# Minibinder design against a Collinsella helix-turn-helix domain protein

The target is a helix-turn-helix domain protein from Collinsella, possibly one domain of it.

Target sequence: MQLTAKDPTAQLIDELDEVIANFKKRMAEQPMPCGSRALAFAMQAGLPPRMTYNVSDTAKYLGVDVKTLREEHKAGRLAFIIPVGQERGARIKVDEVDRWLAEN

Starting binder sequence: ITKEDYEEIEGLHERIMELNSRALARVGALDRQSGGPAAREYRRMLRSLGQKRRQASIMFNALRAAYLAQ

Predicted structure:
């Protein structure tokens, strides 16, 4: 029984995150016309269809900051295609974004 | 995409926008009342809330485009 008082702001954010998780689950169950959700998002954002996009364009079609994507990469949750020891010129496969969306 | 599923997901999207707006208002007030490390954490929370809203809107807009095109 969860009757003890909790931080109302934390409770609100927890509720938001629960609804987001449900929304993402229901979205993942829907048929999408091009077989890749990341590709569908990229085309909706006005980008030409590609198998990879640079970090900036990936951030654009996902609606997140580049910093968020770099943090996800540093945490090992999102793979980049980059030369050894470099972050410049990094690209992200649409397949990797699809995996990341399904798992996170 | 069925009409029933589309409307359910639309409702979830609307709920996200409502909760996100309320969270932004609460965290924004806390940020204005705070200083130092606490204020930095609240600003991080505000950026995170903005990203959640943008991501949900992009996902829903893609679903809507697919629904209307079928």
């Amino acid at each position: 029984m969860q009757l003890t008082a909790k931080d109302p702001t934390a409770q609100l954010i927890d509720e938001l995150d629960e609804v987001i998780a449900n929304f993402k689950k229901r979205m993942a169950e829907q048929p999408m016309p091009c077989g890749s959700r990341a590709l569908a998002f990229a085309m909706q954002a006005g980008l030409p269809p590609r198998m990879t996009y640079n970090v900036s364009d990936t951030a654009k079609y996902l609606g997140v900051d580049v910093k968020t994507l770099r943090e996800e990469h540093k945490a090992g949750r999102l793979a980049f295609i980059i030369p050894v020891g470099q972050e410049r010129g990094a690209r992200i496969k649409v397949d990797e974004v699809d995996r990341w969306l399904a798992e996170n | 995409i069925t009409k029933e599923d589309y409307e359910e997901i639309e409702g979830l999207h609307e709920r996200i926008m409502e909760l996100n707006s309320r969270a932004l208002a609460r965290v924004g007030a806390l940020d204005r009342q705070s200083g130092g490390p606490a204020a930095r954490e609240y600003r991080r929370m505000l950026r995170s809330l903005g990203q959640k809203r943008r991501q949900a809107s992009i996902m829903f807009n893609a679903l809507r485009a697919a629904y209307l095109a079928q």

All structures and changes in binding are computed predictions, unconfirmed by measurement.

## Asp5 to Asn, Ser21 to Thr, Ala23 to Leu, Ile58 to Asn

Set against the starting binder, this candidate is predicted to bind better and becomes the incumbent. On the binder's second helix, Ile58 packs against target Phe41 and Tyr61, whereas Asn58 hydrogen-bonds to the backbone of target Lys60 and Tyr61. On the first helix, Leu23 extends alanine's contact with target Leu12 to Ile13 and Leu16. Asn5 trades a salt bridge with target Arg26 for packing against Gln30, and position 21 has no stable contact. No single replacement can be credited.

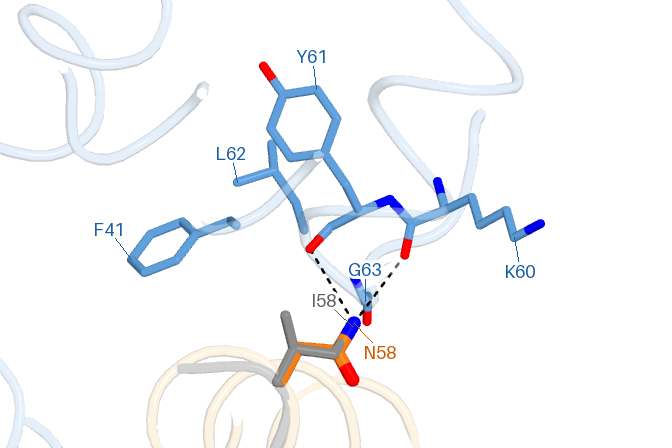
Ile58 to Asn, old side chain gray and new orange, with target Phe41, Lys60 and Tyr61 in blue. Here and below, any dashes link polar atoms that lie close in one sampled model; the description keeps to bonds found in a majority of the models.

## Glu8 to Lys, Leu12 to Val, Ile16 to Gly

Predicted binding is much lower, and the model cannot place the binder reliably. In the incumbent's first helix, Glu8 pairs with target Arg26, Leu12 lies against target Asn22, Phe23 and Arg26, and Ile16 covers target Leu16, Val19, Ile20 and Phe23. Stripping hydrophobic bulk, putting flexible glycine in a helix and reversing a charge could all contribute.

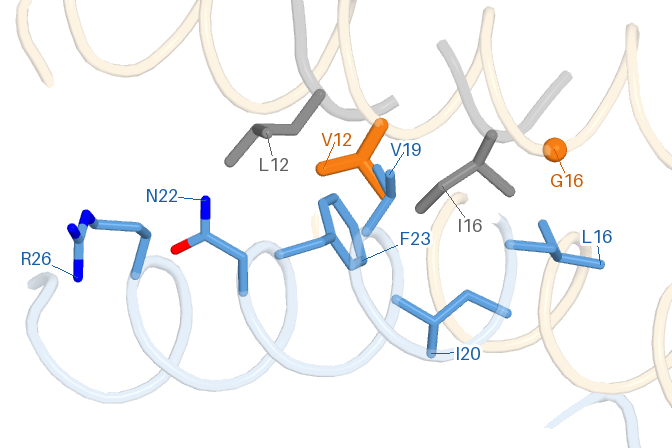
Leu12 to Val and Ile16 to Gly, laid onto the earlier pose, near target Val19, Ile20 and Phe23.

## Arg26 to Ala

Per the model, binding moves downward relative to the incumbent. Binder Arg26, on the first helix, packs against and hydrogen-bonds to target Thr9, while alanine only grazes Thr9 and Leu12. Binder Leu30 picks up Thr9, but Asn58 loses its bond to target Tyr61. Alanine is probably too short for this spot.

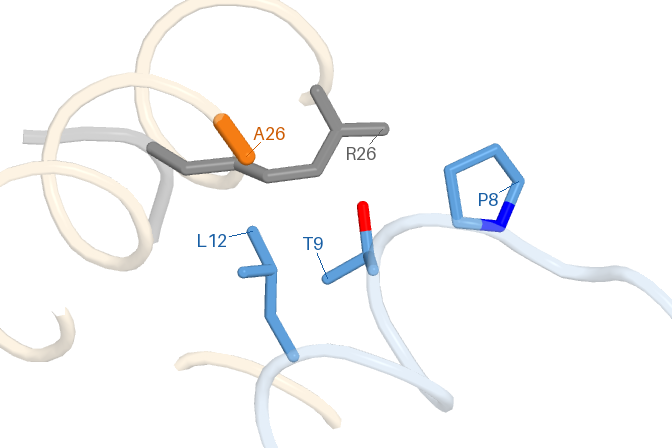
Arg26 to Ala beside target Pro8, Thr9 and Leu12.

## Leu23 to Ala, Arg26 to Met, Gly50 to Arg

Against the incumbent, this candidate's predicted binding is superior, and all three replacements are carried forward. Met26 gives up the hydrogen bond but lays a long nonpolar chain across target Pro8, Thr9 and Leu12. Ala23 retains only target Leu12, while binder Leu19 gains target Leu12 and Val19, and binder Asn20 gains target Leu16. Arg50 makes no lasting contact, though it may stabilize the second helix better than glycine.

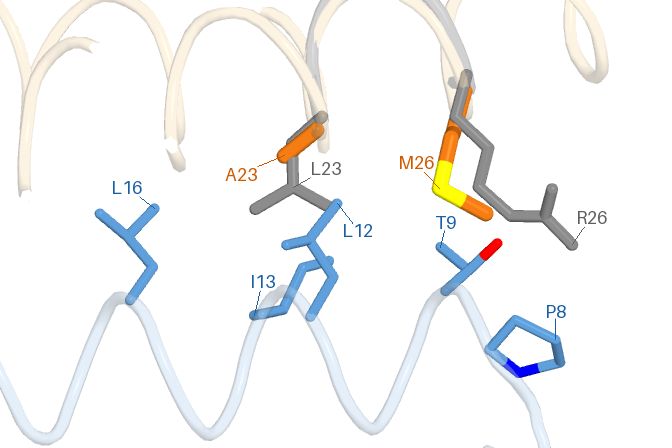
Arg26 to Met and Leu23 to Ala near target Pro8, Thr9, Leu12 and Leu16.

## Asn5 to Asp, Arg50 to Gly, Asn58 to Ile

With these reversions, predicted binding is lower, so the incumbent stays. Ile58 packs against target Phe41 and Leu62 but cannot make asparagine's backbone hydrogen bonds. Asp5 loses the hydrogen bond Asn5 makes to target Arg26 and scarcely reaches Gln30. Position 50 remains out of contact. At least one of the reverted residues appears useful.

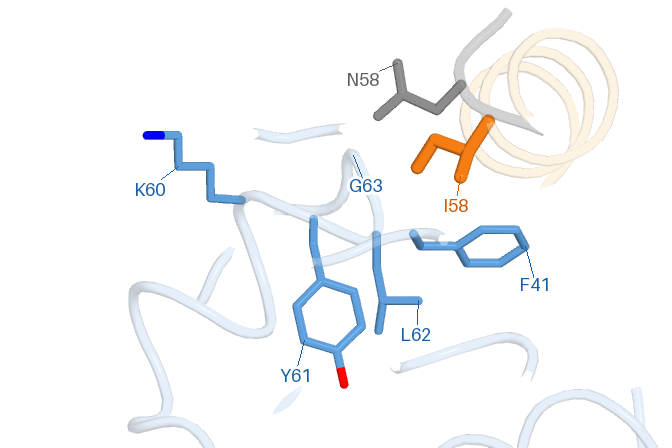
Asn58 to Ile beside target Phe41, Lys60, Tyr61 and Leu62.

## Glu8 to Arg, Ile9 to Lys, Val27 to Ala

Modelled binding moves sharply downward, and the binder adopts a different pose. Ile9 normally nestles among target Phe23, Arg26, Met27 and Gln30, whereas Lys9 merely brushes target Asp7 and Thr9. Arg8 loses the salt bridge, and position 27 moves from the vicinity of target Thr9 and Ile13 onto Phe23. Positive charge probably suits poorly a largely nonpolar site bordered by target Arg26.

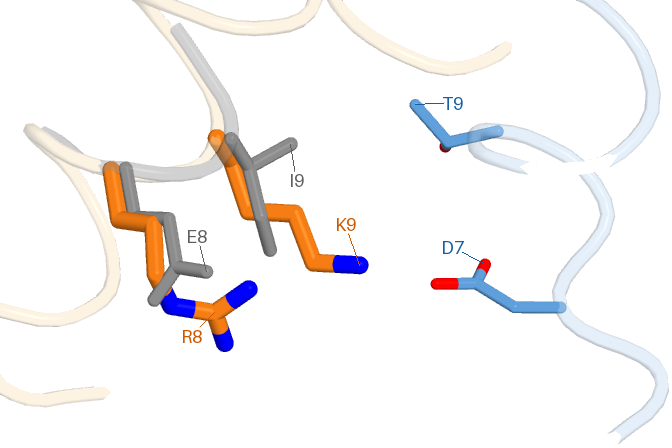
Ile9 to Lys and Glu8 to Arg, with the old binder laid onto the new pose, near target Asp7 and Thr9.

## Gln33 to Ala

Compared with the incumbent, this candidate is predicted to be far inferior. Neither residue at this first-helix position holds a contact with the target, yet the pose shifts and binder Asn58 loses its hydrogen bond to target Tyr61. Direct contacts at position 33 do not explain the result.

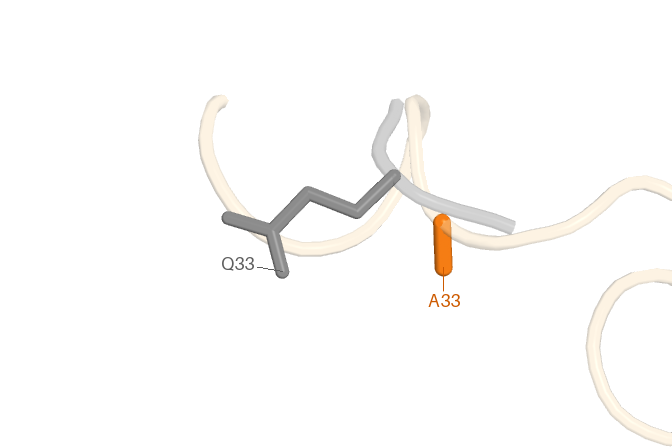
Gln33 to Ala, with the old binder laid onto the new pose and no target residue close enough to draw.

## Ala23 to Phe, Asn58 to Gln, Leu63 to Trp

Predicted binding is far lower, with no dependable pose. In the incumbent, Ala23 meets target Leu12, Asn58 bonds to the target backbone, and second-helix Leu63 rests on target Met27 and Gln30. Every replacement is larger, so crowding is plausible, although position 23 has already accommodated leucine.

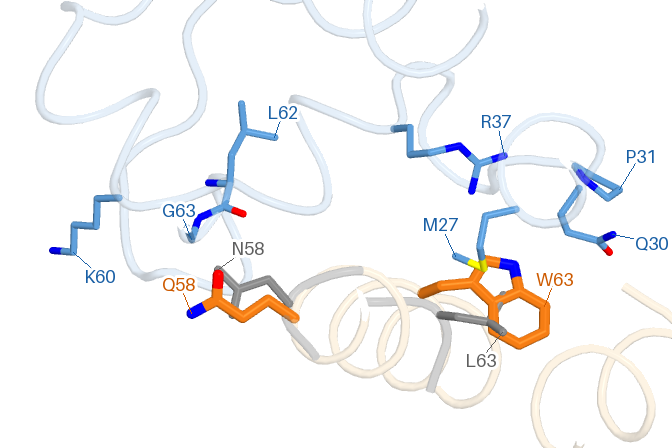
Leu63 to Trp and Asn58 to Gln with target Met27, Gln30, Lys60 and Leu62.

## Glu10 to Lys

Per the model, binding moves upward, and Lys10 joins the incumbent. This first-helix position has no persistent target contact before or after. Contacts leave the gain unexplained, though the change in overall charge might matter.

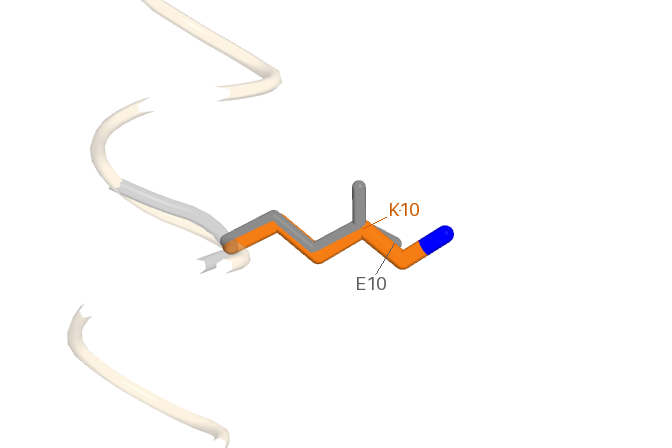
Glu10 to Lys, with no target residue close enough to draw.

## Leu12 to Phe, Arg47 to His, Arg54 to Ala

This candidate's computed binding is far inferior to the incumbent's. Phe12 adds target Val19 and Arg26 to leucine's partners, and His47 exchanges a like-charge approach to target Lys67 for a hydrogen bond to Asp65. However, Ala54 forfeits arginine's salt bridge with target Asp65 and its hydrogen bond to the Gly63 backbone, and binder Asn58 loses its backbone bonds. Weakening the second helix's polar attachment may outweigh the new contacts.

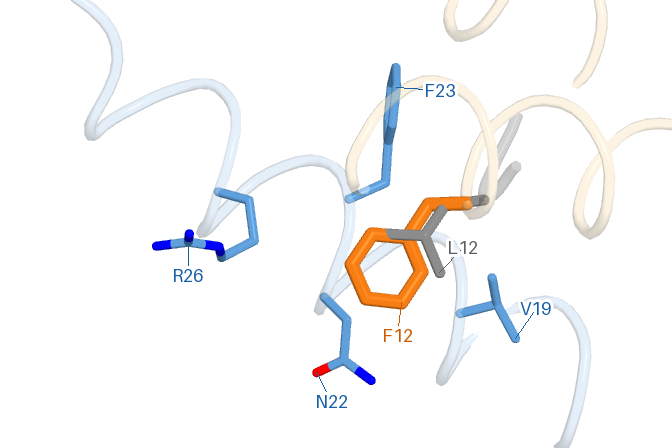
Leu12 to Phe beside target Val19, Asn22, Phe23 and Arg26.

## Ile9 to Ser, Leu12 to Met, Ala66 to Tyr

Binding is predicted to be much lower. Ser9 hydrogen-bonds to target Gln30 but abandons isoleucine's packing on Phe23, Arg26 and Met27, a likely cost. Met12 keeps leucine's partners. Late in the second helix, Tyr66 meets target Leu39 instead of Met32 and Pro33, and binder Ile1 leaves target Pro31.

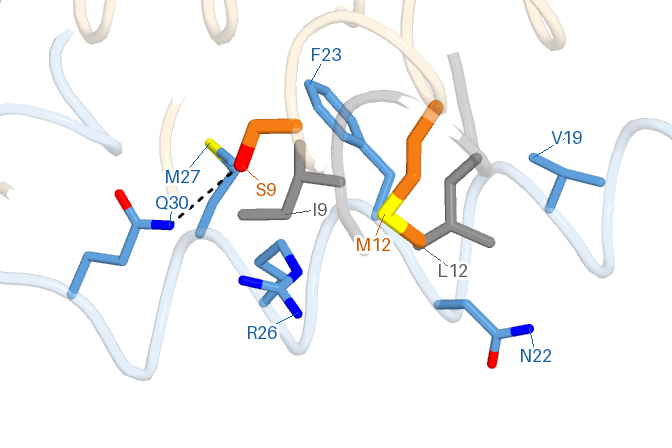
Ile9 to Ser and Leu12 to Met near target Asn22, Phe23, Met27 and Gln30.

## Glu8 to Tyr

Modelled binding moves neither up nor down, and the incumbent keeps Glu8. Tyrosine replaces the salt bridge to target Arg26 with packing on that residue and a hydrogen bond to target Asn22. The salt bridge therefore seems dispensable when other contacts compensate.

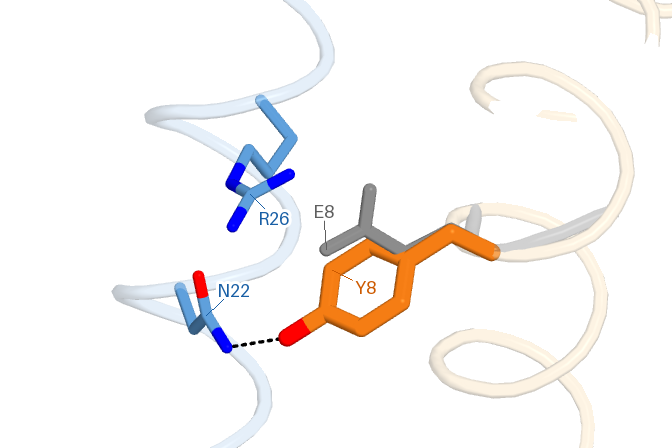
Glu8 to Tyr beside target Asn22 and Arg26.

## Ile1 to Met, His13 to Tyr, Met26 to Arg, Asn58 to Val

Set against the incumbent, this candidate is predicted to bind far less well. Val58 packs on target Leu62 but has no side-chain group to bond with the backbone. Met1, at the binder's tip, loses target Pro31, and Arg26 only skims target Pro8, Thr9 and Leu12. Tyr13, like histidine, hardly meets target Phe23. Losing Asn58 is a plausible cause, but it is not isolated.

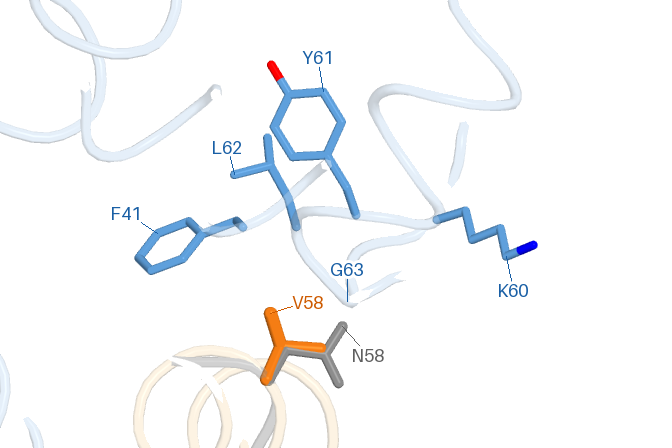
Asn58 to Val beside target Lys60, Tyr61 and Leu62.

## Glu8 to Arg, Arg15 to Leu, Ala23 to Ser, Gln51 to Arg

Predicted binding is far lower, and no pose emerges with confidence. The replacements remove the incumbent's salt bridges from Glu8 to target Arg26 and from Arg15 to target Glu15, and put a polar group where Ala23 meets target Leu12. They also remove second-helix Gln51, which packs on target Val64 and hydrogen-bonds to Thr68 and the Asp65 backbone. Their effects cannot be separated.

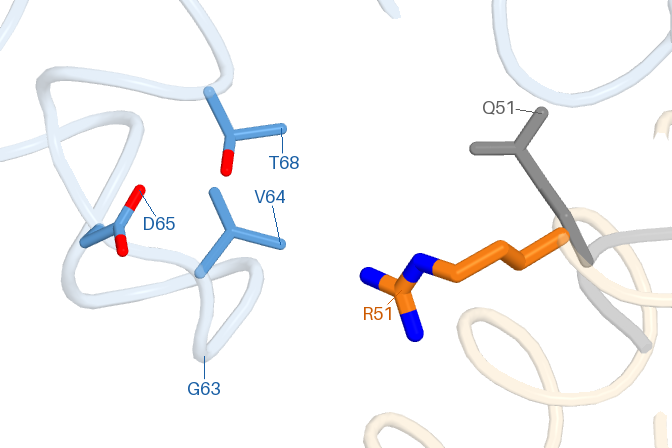
Gln51 to Arg with target Val64, Asp65 and Thr68.

## Met26 to Arg

Per the model, binding holds about level, and Met26 stays. Arginine packs against target Leu12 rather than Pro8 and Thr9, so its long aliphatic stem apparently serves about as well. This suggests that the earlier gain with Met26 owed something to the accompanying replacements.

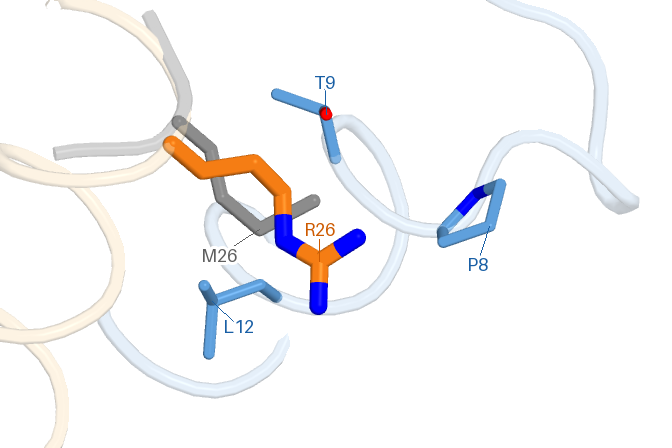
Met26 to Arg beside target Pro8, Thr9 and Leu12.

## Met26 to Val

Against the incumbent, predicted binding is far inferior. Valine keeps target Thr9 but loses Pro8. On the other helix, binder Gln51, Asn58 and Ala62 lose contacts with target Asp65, Lys60 and Gln44, respectively. Together with the alanine result, this suggests that position 26 needs length more than hydrophobicity alone. Valine's branching also suits helices poorly.

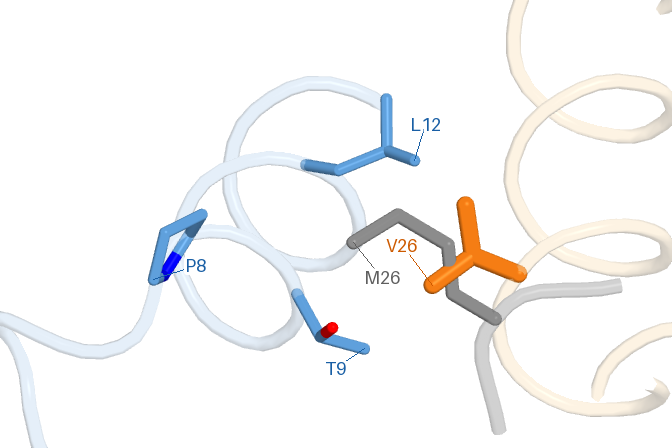
Met26 to Val beside target Pro8, Thr9 and Leu12.

## Asn5 to Gln, Arg15 to Met, Ala56 to Ser

For this candidate, predicted binding is lower. Met15 preserves packing on target Val19 but drops the salt bridge to Glu15, which may account for the decline. Gln5 still meets target Gln30, Ser56 remains marginal to target Phe23, and binder Ile1 loses target Pro31.

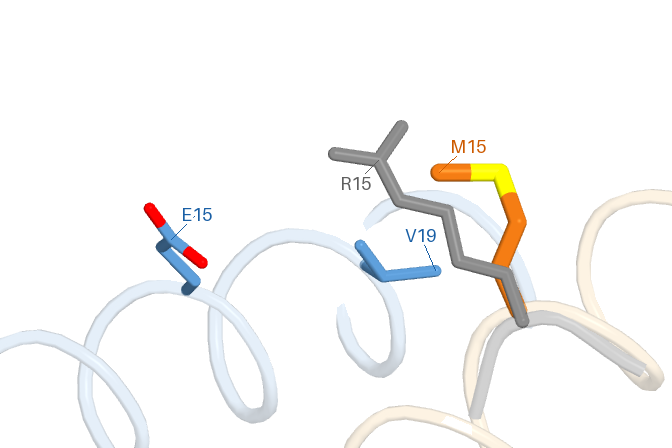
Arg15 to Met beside target Glu15 and Val19.

## Leu12 to Tyr, Arg47 to Glu, Lys52 to Asp, Asn58 to Gln

Modelled binding moves steeply downward. On the second helix, Asp52 turns a salt bridge with target Asp17 into a like-charge encounter, and Gln58 packs on target Leu62 without asparagine's backbone bonds. Glu47 removes the like charge near target Lys67 but gains no partner. Tyr12 adds target Val19 and Arg26, which apparently cannot offset the polar losses.

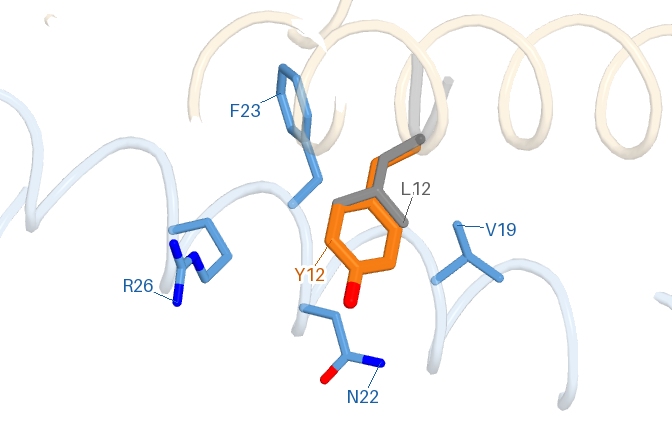
Leu12 to Tyr beside target Val19, Asn22, Phe23 and Arg26.

## Lys52 to Tyr, Gln55 to Ala, Phe60 to Tyr

This candidate is predicted to be far inferior to the incumbent. Tyr52 keeps target Ile20 but loses the Asp17 salt bridge, Ala55 meets target Gly63 instead of Val64, and Tyr60 nearly loses target Phe23. Binder Gln51 also loses its hydrogen bonds, and Met59 leaves target Met27, suggesting a general loosening of the second helix's hold.

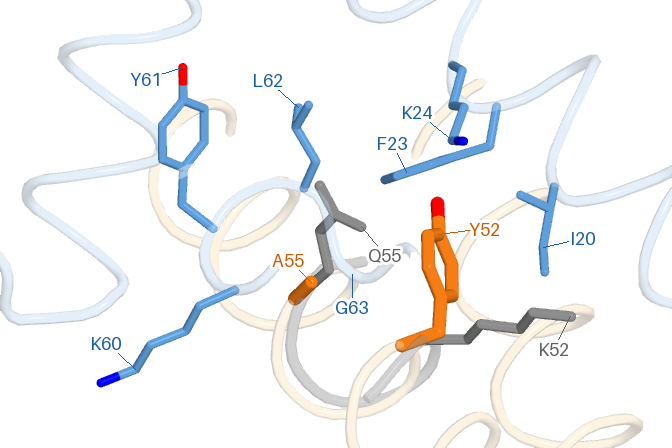
Lys52 to Tyr and Gln55 to Ala, with the old binder laid onto the new pose, near target Ile20 and Gly63.

## Final design and target preferences

The best design is the Glu10 to Lys candidate, which also carries Asn5, Thr21, Met26, Arg50 and Asn58. Its modelled interface is confident, and its predicted binding is far better than the starting binder's.

Final binder sequence: ITKENYEEIKGLHERIMELNTRALAMVGALDRQSGGPAAREYRRMLRSLRQKRRQASNMFNALRAAYLAQ

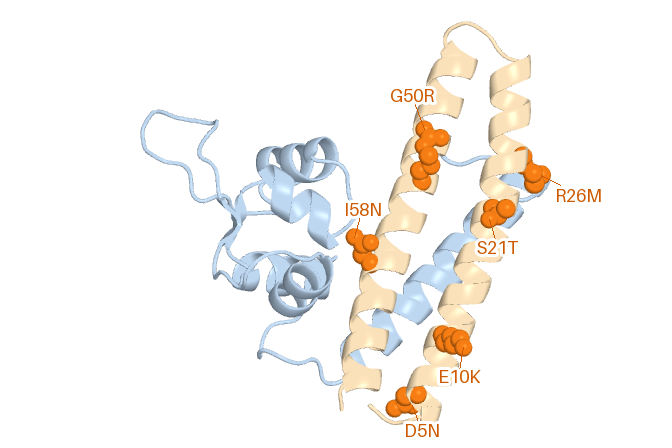
The final complex, target pale blue and binder pale orange, with side chains that differ from the start as orange spheres.

The predictions favor aliphatic side chains at binder positions 9, 12, 16, 19, 59 and 63, plus Phe60, covering the target face that includes Leu12, Leu16, Val19, Ile20, Phe23 and Met27. Position 26 prefers a long side chain, methionine or arginine, near target Pro8, Thr9 and Leu12.

Around that core, they favor binder Arg15, Lys52 and Arg54 opposite target Glu15, Asp17 and Asp65. They also favor binder Gln51 bonding to target Asp65 and Thr68, and Asn58 to the backbone of target Lys60 and Tyr61. Position 8 accepts glutamate or tyrosine beside target Arg26, while Lys10 and Gln33 are preferred despite lacking stable contacts.

The predictions argue against short side chains at position 26 and alanine at 33. On weaker evidence from combined replacements, they also disfavor positive charge at 8, polar residues at 9, a smaller or aromatic residue at 12, glycine at 16, and giving up the polar contacts at 15, 52, 54 or 58.